Editing a minibinder against a TehB-like domain protein

A phenylalanine stands out on a β-strand of the target, offering its aromatic ring between the strand's backbone and a neighboring helix. The target is a tellurite resistance methyltransferase TehB-like domain-containing protein from Betaproteobacteria, and the binder has 63 residues. Every structure and outcome here is computed, not measured.

Target sequence: MVMLGSSSGAFNACVQQTVRLVQPNSIMELGCGQGKFGELLRQTGSAANLTGVQKIFSGNDIALLEGKGYRQIIDRDILDFYREGFDENYDLIVALDVIEHFLLSDVMSIIHFSLYRANYLLLVWPSAHPQSASNNAFDRHRASFDLKEVSDRFDVVFYSQTGFAQMHYMHRYHIVLIRGFMNPNVLPPFIA

Starting binder: MPTAKINKEGELQARLNDGTIIRMPVPIKKEDVAEMVPVEDDKAITVTIFAKNGEIIDVQKRF

Co-folded model of the target and the binder:
């Protein structure tokens, strides 16, 4: 199975396992797309209250997301929402294939503020992928960062990286779970 | 010496040096794995997974 340039489908089970590890009751997702995370969450049997943050351009998009299990949609641009600030706390904040679209400074601000509002933050993103340059020619070369940018600054509980060694970018896709700043709990291990 | 496998639920399962069992999320199916190399130190368990298709996957759980 080739992970490079593909959807995050190979990580779907990994995301579900991470939700099972965290056992959140409240989740905020940054950027919902067409609700793939809502479907993944439902498949785990989770009863978590799922809130999405996504600028909505059509009422049909809201209905689609509600059908995927989102109980609330915050109809805001993610950066605007974070710059304004919010007070609600979540057991888990999730950003799937989202942070690679922001400038590095904006990514770090989003992460930092999220860690004050969540017990755990889950990030999934590609780094230095040729597809990103092709898909965003006018906005190409937004933040392109690696696991080290995150792990040197924050309390990473768990990570995984995938890639092919022959491409010099051996770790091309990342999943990272970060402990929130105010979270006193040690994440229980998956003890068999 | 730590060991690692992918269990029936599709999770990465590692046995630490002290016998403790840890289960971790993993983005690969058991049938696609060629080799696993677990390494434990005082801060983490890291498993390097070599896929049959040549992909290399690192998985780490920090203590």
């Amino acid at each position: 199975m080739v992970m490079l340039g593909s959807s995050s489908g190979a990580f779907n089970a990994c995301v579900q396992q991470t939700v099972r590890l965290v056992q959140p009751n409240s989740i905020m997702e940054l950027g919902c797309g067409q609700g793939k995370f809502g479907e993944l969450l439902r498949q785990t049997g989770s009863a978590a209250n799922l809130t999405g943050v996504q600028k909505i351009f059509s009422g049909n998009d809201i209905a689609l997301l509600e059908g995927k299990g989102y109980r609330q949609i915050i109809d805001r641009d993610i950066l605007d929402f974070y710059r304004e600030g919010f007070d609600e706390n979540y057991d888990l904040i999730v950003a799937l294939d989202v942070i690679e679209h922001f400038l590095l400074s904006d990514v770090m601000s989003i992460i930092h503020f999220s860690l004050y509002r969540a017990n755990y933050l889950l990030l999934v993103w590609p780094s230095a992928h040729p597809q990103s340059a092709s898909n965003n020619a006018f906005d190409r070369h937004r933040a392109s960062f690696d696991l080290k940018e995150v792990s040197d600054r924050f309390d990473v509980v768990f990570y995984s990286q995938t890639g092919f060694a022959q491409m010099h970018y051996m770790h091309r896709y990342h999943i990272v779970l970060i402990r929130g700043f105010m979270n006193p709990n040690v994440l229980p291990p998956f003890i068999a | 010496m730590p060991t690692a496998k992918i269990n029936k639920e599709g999770e990465l399962q590692a046995r630490l040096n002290d016998g403790t069992i840890i289960r971790m999320p993993v983005p690969i199916k058991k049938e696609d794995v060629a080799e696993m190399v677990p390494v434990e130190d005082d801060k983490a368990i890291t498993v390097t997974i070599f896929a049959k298709n040549g992909e290399i996957i690192d998985v780490q759980k920090r203590f």

In the starting model, binder strand 6 pairs with the target strand from Val157 to Gly163. The binder's loop residues Pro25 and Pro27 lie against the helix, and its strand 3 meets the target's C-terminal tail. Each variant edits the binder that is the running best and is compared with it.

The first variant, Ile57Gln in strand 6, is inferior by the score. Isoleucine rests against target Thr162; glutamine keeps that contact and adds a hydrogen bond to target Ser6. The new bond may not repay the loss of a nonpolar, β-branched residue well suited to a strand.

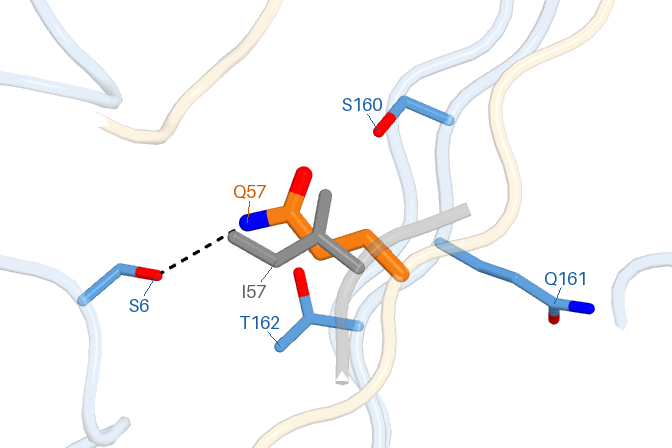
Ile57Gln, with the old side chain gray, the new one orange, and target Ser6, Ser160, Gln161 and Thr162 blue. Dashes in these pictures mark polar contacts in a single prediction; the text follows the consensus of the predictions, so the two can differ.

Met24Leu in strand 3 leaves the modelled interaction about the same. Methionine only grazes target Phe190, while leucine sits more fully against it. The closer nonpolar contact brings no evident benefit, and Met24 stays.

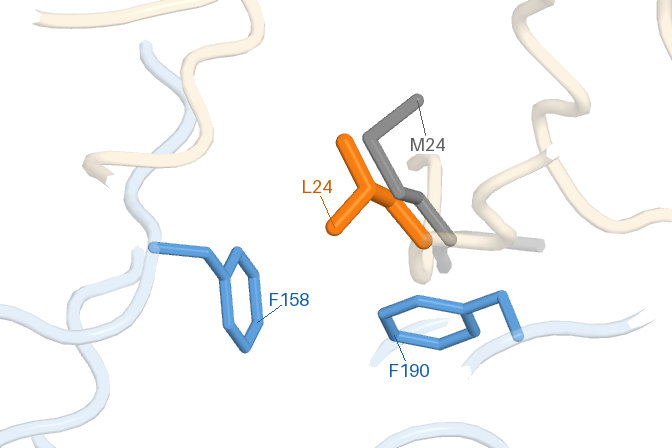
Met24Leu beside target Phe158 and Phe190.

Pro27Ile with Glu55Arg is disfavored by the calculation. The loop proline lies against target Phe11, Cys14 and Ser160, and the strand 6 glutamate against target Thr162 and Phe164. The variant has no reliable placement, so either a looser loop or the charge reversal could be responsible.

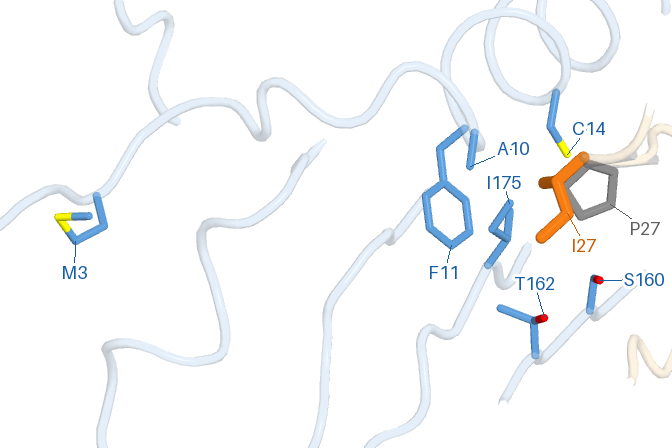
Pro27Ile among target Phe11, Cys14 and Ser160.

With Arg23Glu and Pro27Lys, the modelled interaction gets far weaker. Binder Arg23, in strand 3, had touched target Phe190 and shared a backbone hydrogen bond with it. The new contacts are uncertain. One edit reverses a charge by the target's tail and the other brings a charge to a largely nonpolar patch, and either might be costly.

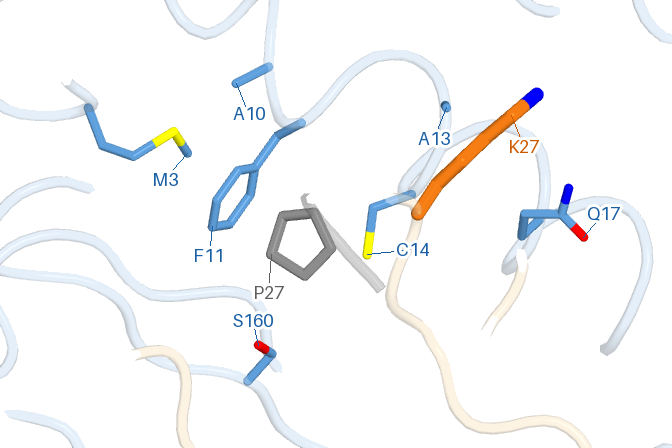
Pro27Lys laid onto the earlier design's pose, near target Phe11, Cys14 and Gln17.

Pro27Ala with Asn53Asp comes out about level by the score and is not kept. Alanine retains only target Phe11 among the proline's partners, and aspartate, in another loop, gives up the asparagine's contact with target Phe164. Unless the edits offset each other, a small nonpolar replacement at binder position 27 seems tolerable.

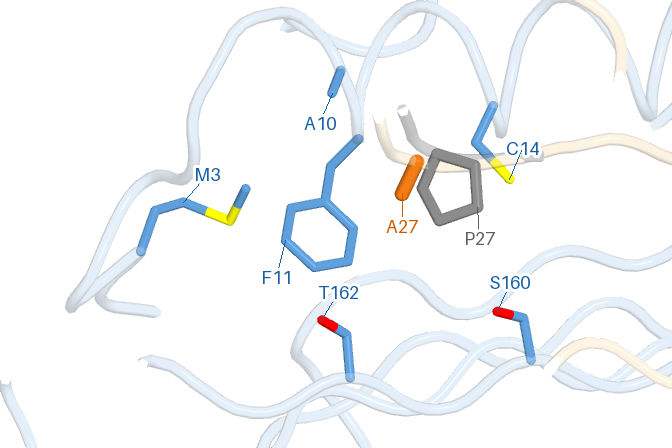
Pro27Ala with target Phe11, Cys14 and Ser160.

Gln60Asn in strand 6 is favored by the calculation and becomes the running best. Both amides lie against target Tyr159 and pair with its backbone. The difference appears nearby: binder Arg62 gains a salt bridge to target Asp155 and a contact with target Val157, which binder Lys61 relinquishes. The shorter side chain may let the end of the strand settle differently.

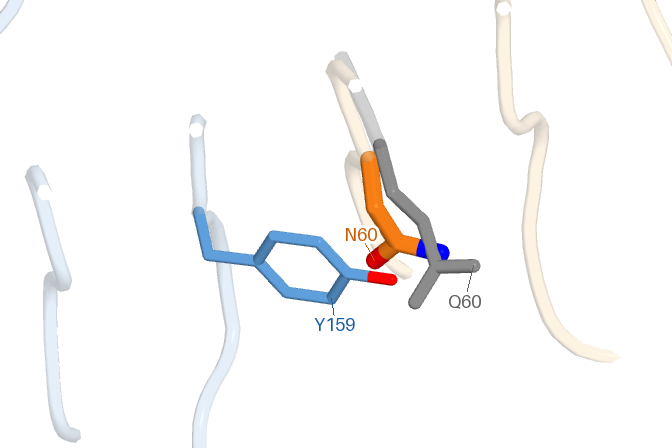
Gln60Asn against target Tyr159.

Glu55Arg alone makes the modelled interaction much weaker. In the running best, the glutamate hydrogen-bonds to target Ser6 and Thr162 and touches target Thr162 and Phe164. The arginine variant cannot be placed with confidence, but a long, positive side chain probably fits this corner poorly. That may also have contributed when it accompanied Pro27Ile.

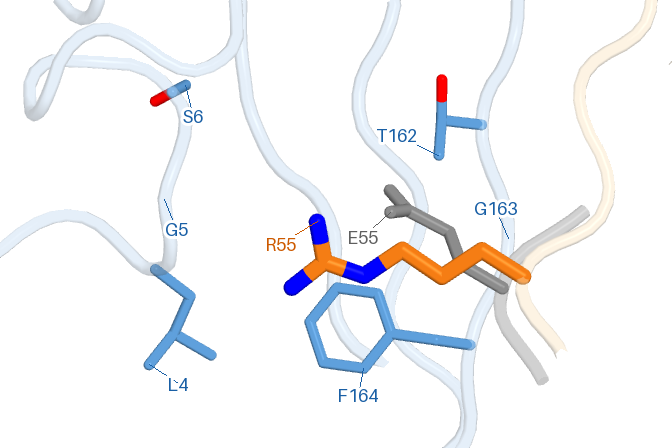
Glu55Arg near target Ser6, Thr162 and Phe164.

Ala14Val with Val26Ser is far inferior by the score. Binder Ala14, in strand 2, has no lasting contact with the target, while the loop backbone at binder Val26 hydrogen-bonds to target Gln17. No dependable complex emerges. Serine could make the same backbone bond, so the trouble may lie in how either edit affects the binder's own fold.

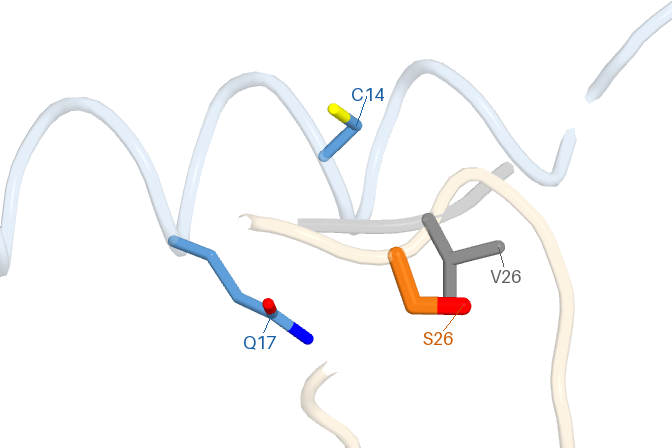
Val26Ser beside target Cys14 and Gln17.

The calculation disfavors Pro27Glu with Asp58Tyr. Glutamate lies along target Ala10, Phe11 and Ala13 and hydrogen-bonds to the helix backbone, leaving target Ser160. In strand 6, tyrosine preserves the backbone bonds but replaces aspartate's side-chain hydrogen bond to target Gln161 with packing. Binder Pro25 loses target Thr18, and binder Arg62 loses its salt bridge and its backbone bond to target Val157. The local gains seem to come at the expense of the strand's end.

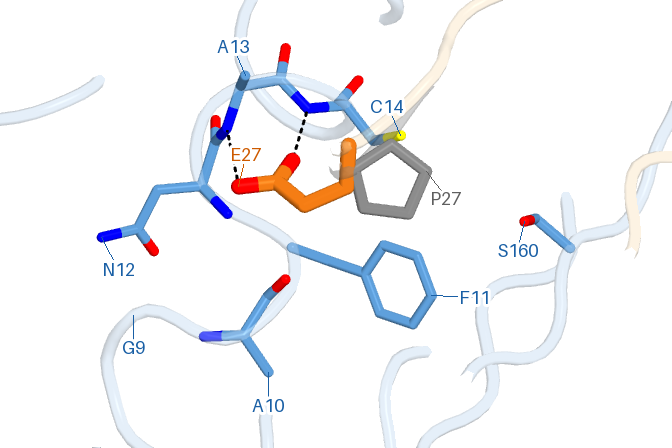
Pro27Glu alongside target Ala10, Phe11, Asn12, Ala13 and Cys14.

Met24Ile with Asn60Asp weakens the modelled interaction. Binder position 24 remains marginal to the interface, and aspartate keeps asparagine's contacts with target Tyr159. Some packing appears elsewhere, but binder Val59 loses target Phe158 and binder Arg62 loses target Asp155. An added negative charge might compete for that arginine, though the edits are not separated.

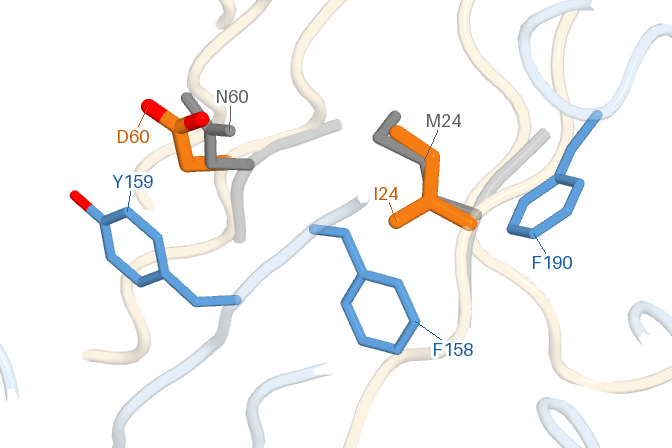
Asn60Asp and Met24Ile with target Phe158, Tyr159 and Phe190.

Glu9Tyr with Glu55Val strengthens the modelled interaction, and both edits are carried forward. Binder loop position 9 only brushes target Gln17 before and after. Valine gives up glutamate's hydrogen bonds to target Ser6 and Thr162, keeping just the contact with target Phe164. A compact, strand-favoring hydrocarbon may suit that ring while avoiding the cost of stripping water from a charge, but this pair alone cannot assign the credit.

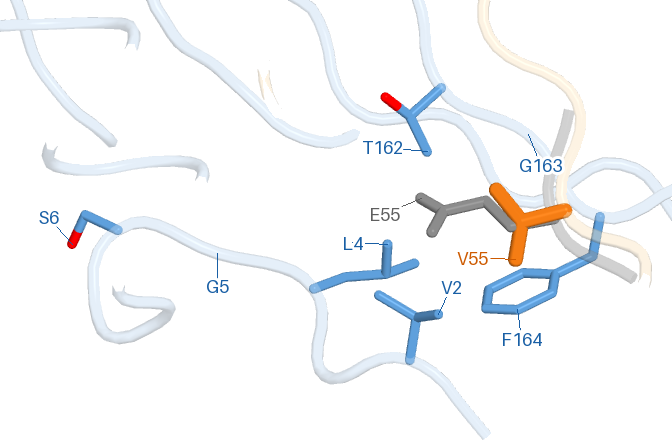
Glu55Val near target Ser6, Thr162 and Phe164.

Leu16Glu with Pro27Phe is strongly disfavored by the calculation. Binder Leu16, in strand 2, makes no consistent target contact, whereas the proline fits against target Phe11, Cys14 and Ser160. The variant's position is too uncertain to interpret. A charge might disturb the binder's fold, or the ring might be too large for the proline's place.

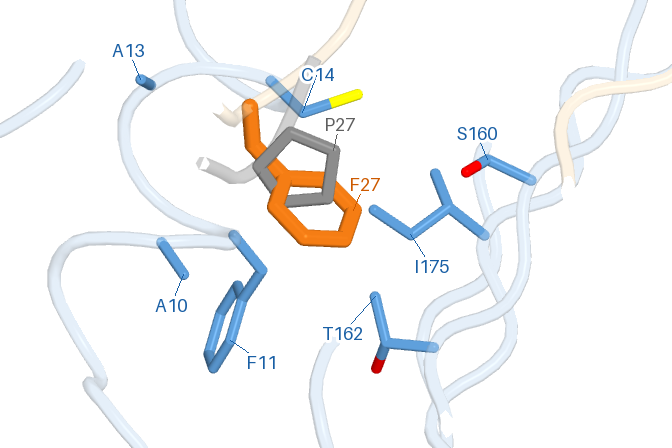
Pro27Phe among target Phe11, Cys14, Ser160 and Ile175.

By the score, Pro25Thr with Asn60Phe is far inferior. The proline had spanned target Gln17 and Thr18 on the helix and Phe158 on the strand, and the asparagine had met target Tyr159. Without a trustworthy new pose, lost loop rigidity and excess bulk in strand 6 are both plausible causes.

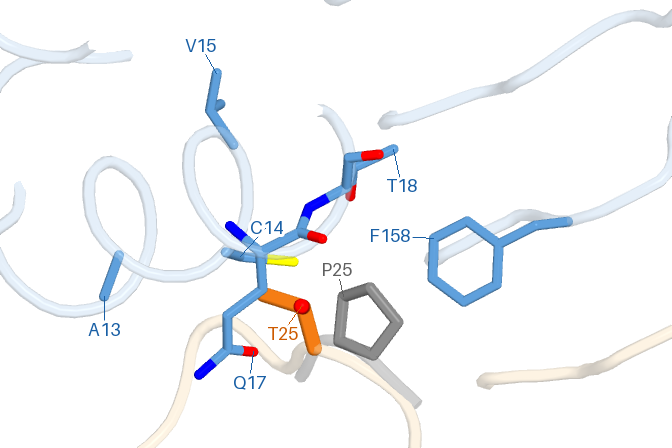
Pro25Thr laid onto the earlier design's pose, near target Gln17, Thr18 and Phe158.

The modelled interaction gets weaker with Leu16Met and Ile21Leu. Binder position 16 still has no regular partner on the target. In strand 3, isoleucine had skimmed target Phe190 and Ile191; leucine settles against target Ala192, and binder Arg23 gains contact with target Phe190. These added contacts do not explain the decline.

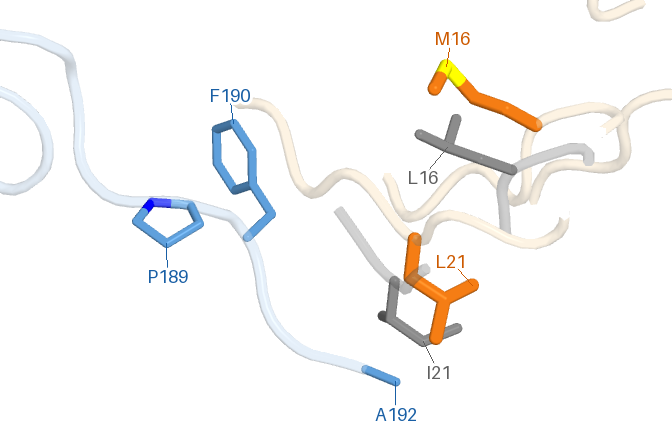
Ile21Leu and Leu16Met with target Pro189, Phe190 and Ala192.

Val55Glu, a return to the starting residue, is heavily disfavored by the calculation. Valine's contact with target Phe164 gives way to an unresolved placement. Because binder Tyr9 remains, this isolates valine's value in the present background. Glutamate did allow a defined complex alongside binder Glu9, so its cost appears to depend on the rest of the sequence.

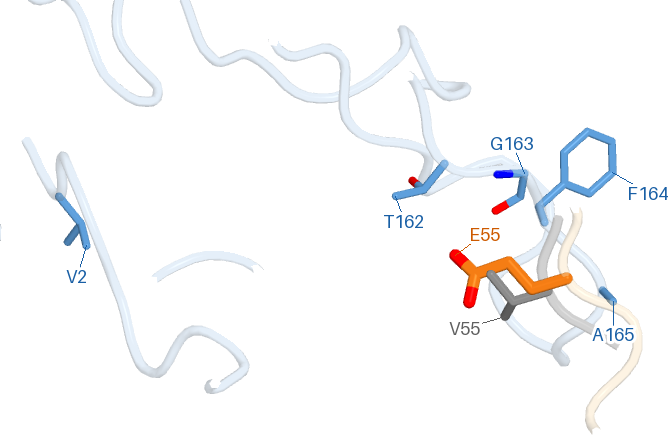
Val55Glu beside target Thr162, Gly163 and Phe164.

Lys61Tyr in strand 6 is inferior by the score. Lysine lightly touches target Leu21, Val157 and Phe158. Tyrosine presses against target Phe158 and Pro188, and binder Ile21 gains a backbone bond to target Ala192. The fuller contacts leave the result unexplained, although lysine's flexibility or charge may matter.

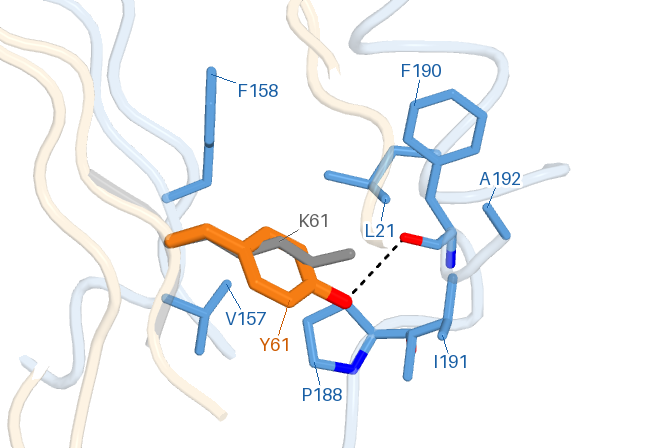
Lys61Tyr among target Leu21, Val157, Phe158 and Pro188.

Ile22Val in strand 3 is superior by the score and joins the running best. Isoleucine had rested on target Phe190, while the smaller valine just reaches target Pro189. Binder Arg23 now pairs with the backbone of target Pro189 and lies against target Phe190, and binder Glu11 meets target Ile191. Trimming the side chain may give the tail room to lie along the strand.

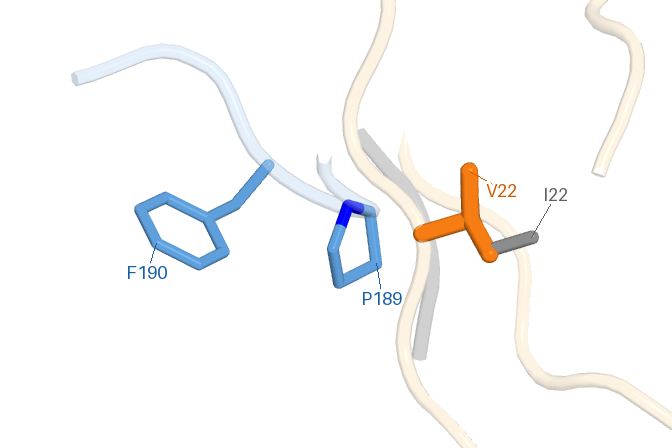
Ile22Val next to target Pro189 and Phe190.

With Val59Leu in strand 6, the modelled interaction gets far weaker. Valine sits against target Phe158, but leucine meets target Ser160 instead. Binder Pro27 gains target Ile175, while binder Glu11 and Pro25 lose target Ile191 and binder Arg23 loses its bond to target Pro189. The longer side chain seems to upset the packing that holds the tail.

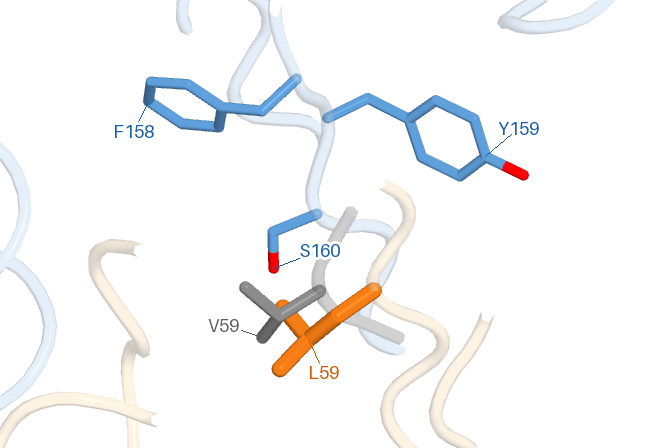
Val59Leu with target Phe158, Tyr159 and Ser160.

The overall best design carries Glu9Tyr, Ile22Val, Glu55Val and Gln60Asn. It is far superior to the start by the score, and its interface is predicted with confidence.

Final binder: MPTAKINKYGELQARLNDGTIVRMPVPIKKEDVAEMVPVEDDKAITVTIFAKNGVIIDVNKRF

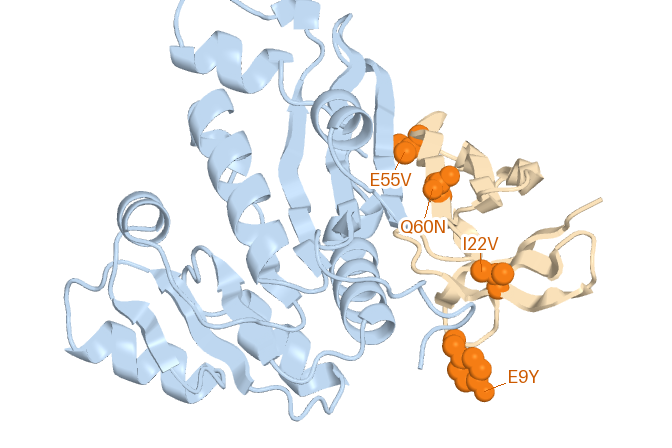
The final complex, with the target pale blue, the binder pale orange, and side chains that differ from the start as orange spheres.

The predictions favor a binder whose strand pairs with target Val157 to Gly163, here through the backbones of binder Ile56, Asp58, Asn60 and Arg62. Between these, they favor nonpolar, β-branched side chains: Val55 on target Phe164, Ile57 on target Thr162 and Val59 on target Phe158. A short, neutral amide suits binder position 60, and arginine at 62 reaches target Asp155. Binder Pro25 and Pro27 cover the helix, with alanine apparently tolerated at 27. At the target's tail, the preferred binder has a small valine at 22, backbone pairing from Arg23, and a flexible Lys61, which in the final model touches target Leu21 and Leu187 and hydrogen-bonds to the tail's backbone.

The predictions disfavor a charged residue in place of binder Val55, glutamine at 57, leucine at 59 and tyrosine at 61. Bulky or charged residues at 27, and the replacements tried at 14, 16, 25 and 26, also warrant caution, though that evidence comes only from paired edits. Added contacts alone are a poor guide here: the favored variants each shorten an interface side chain while preserving the strand pairing.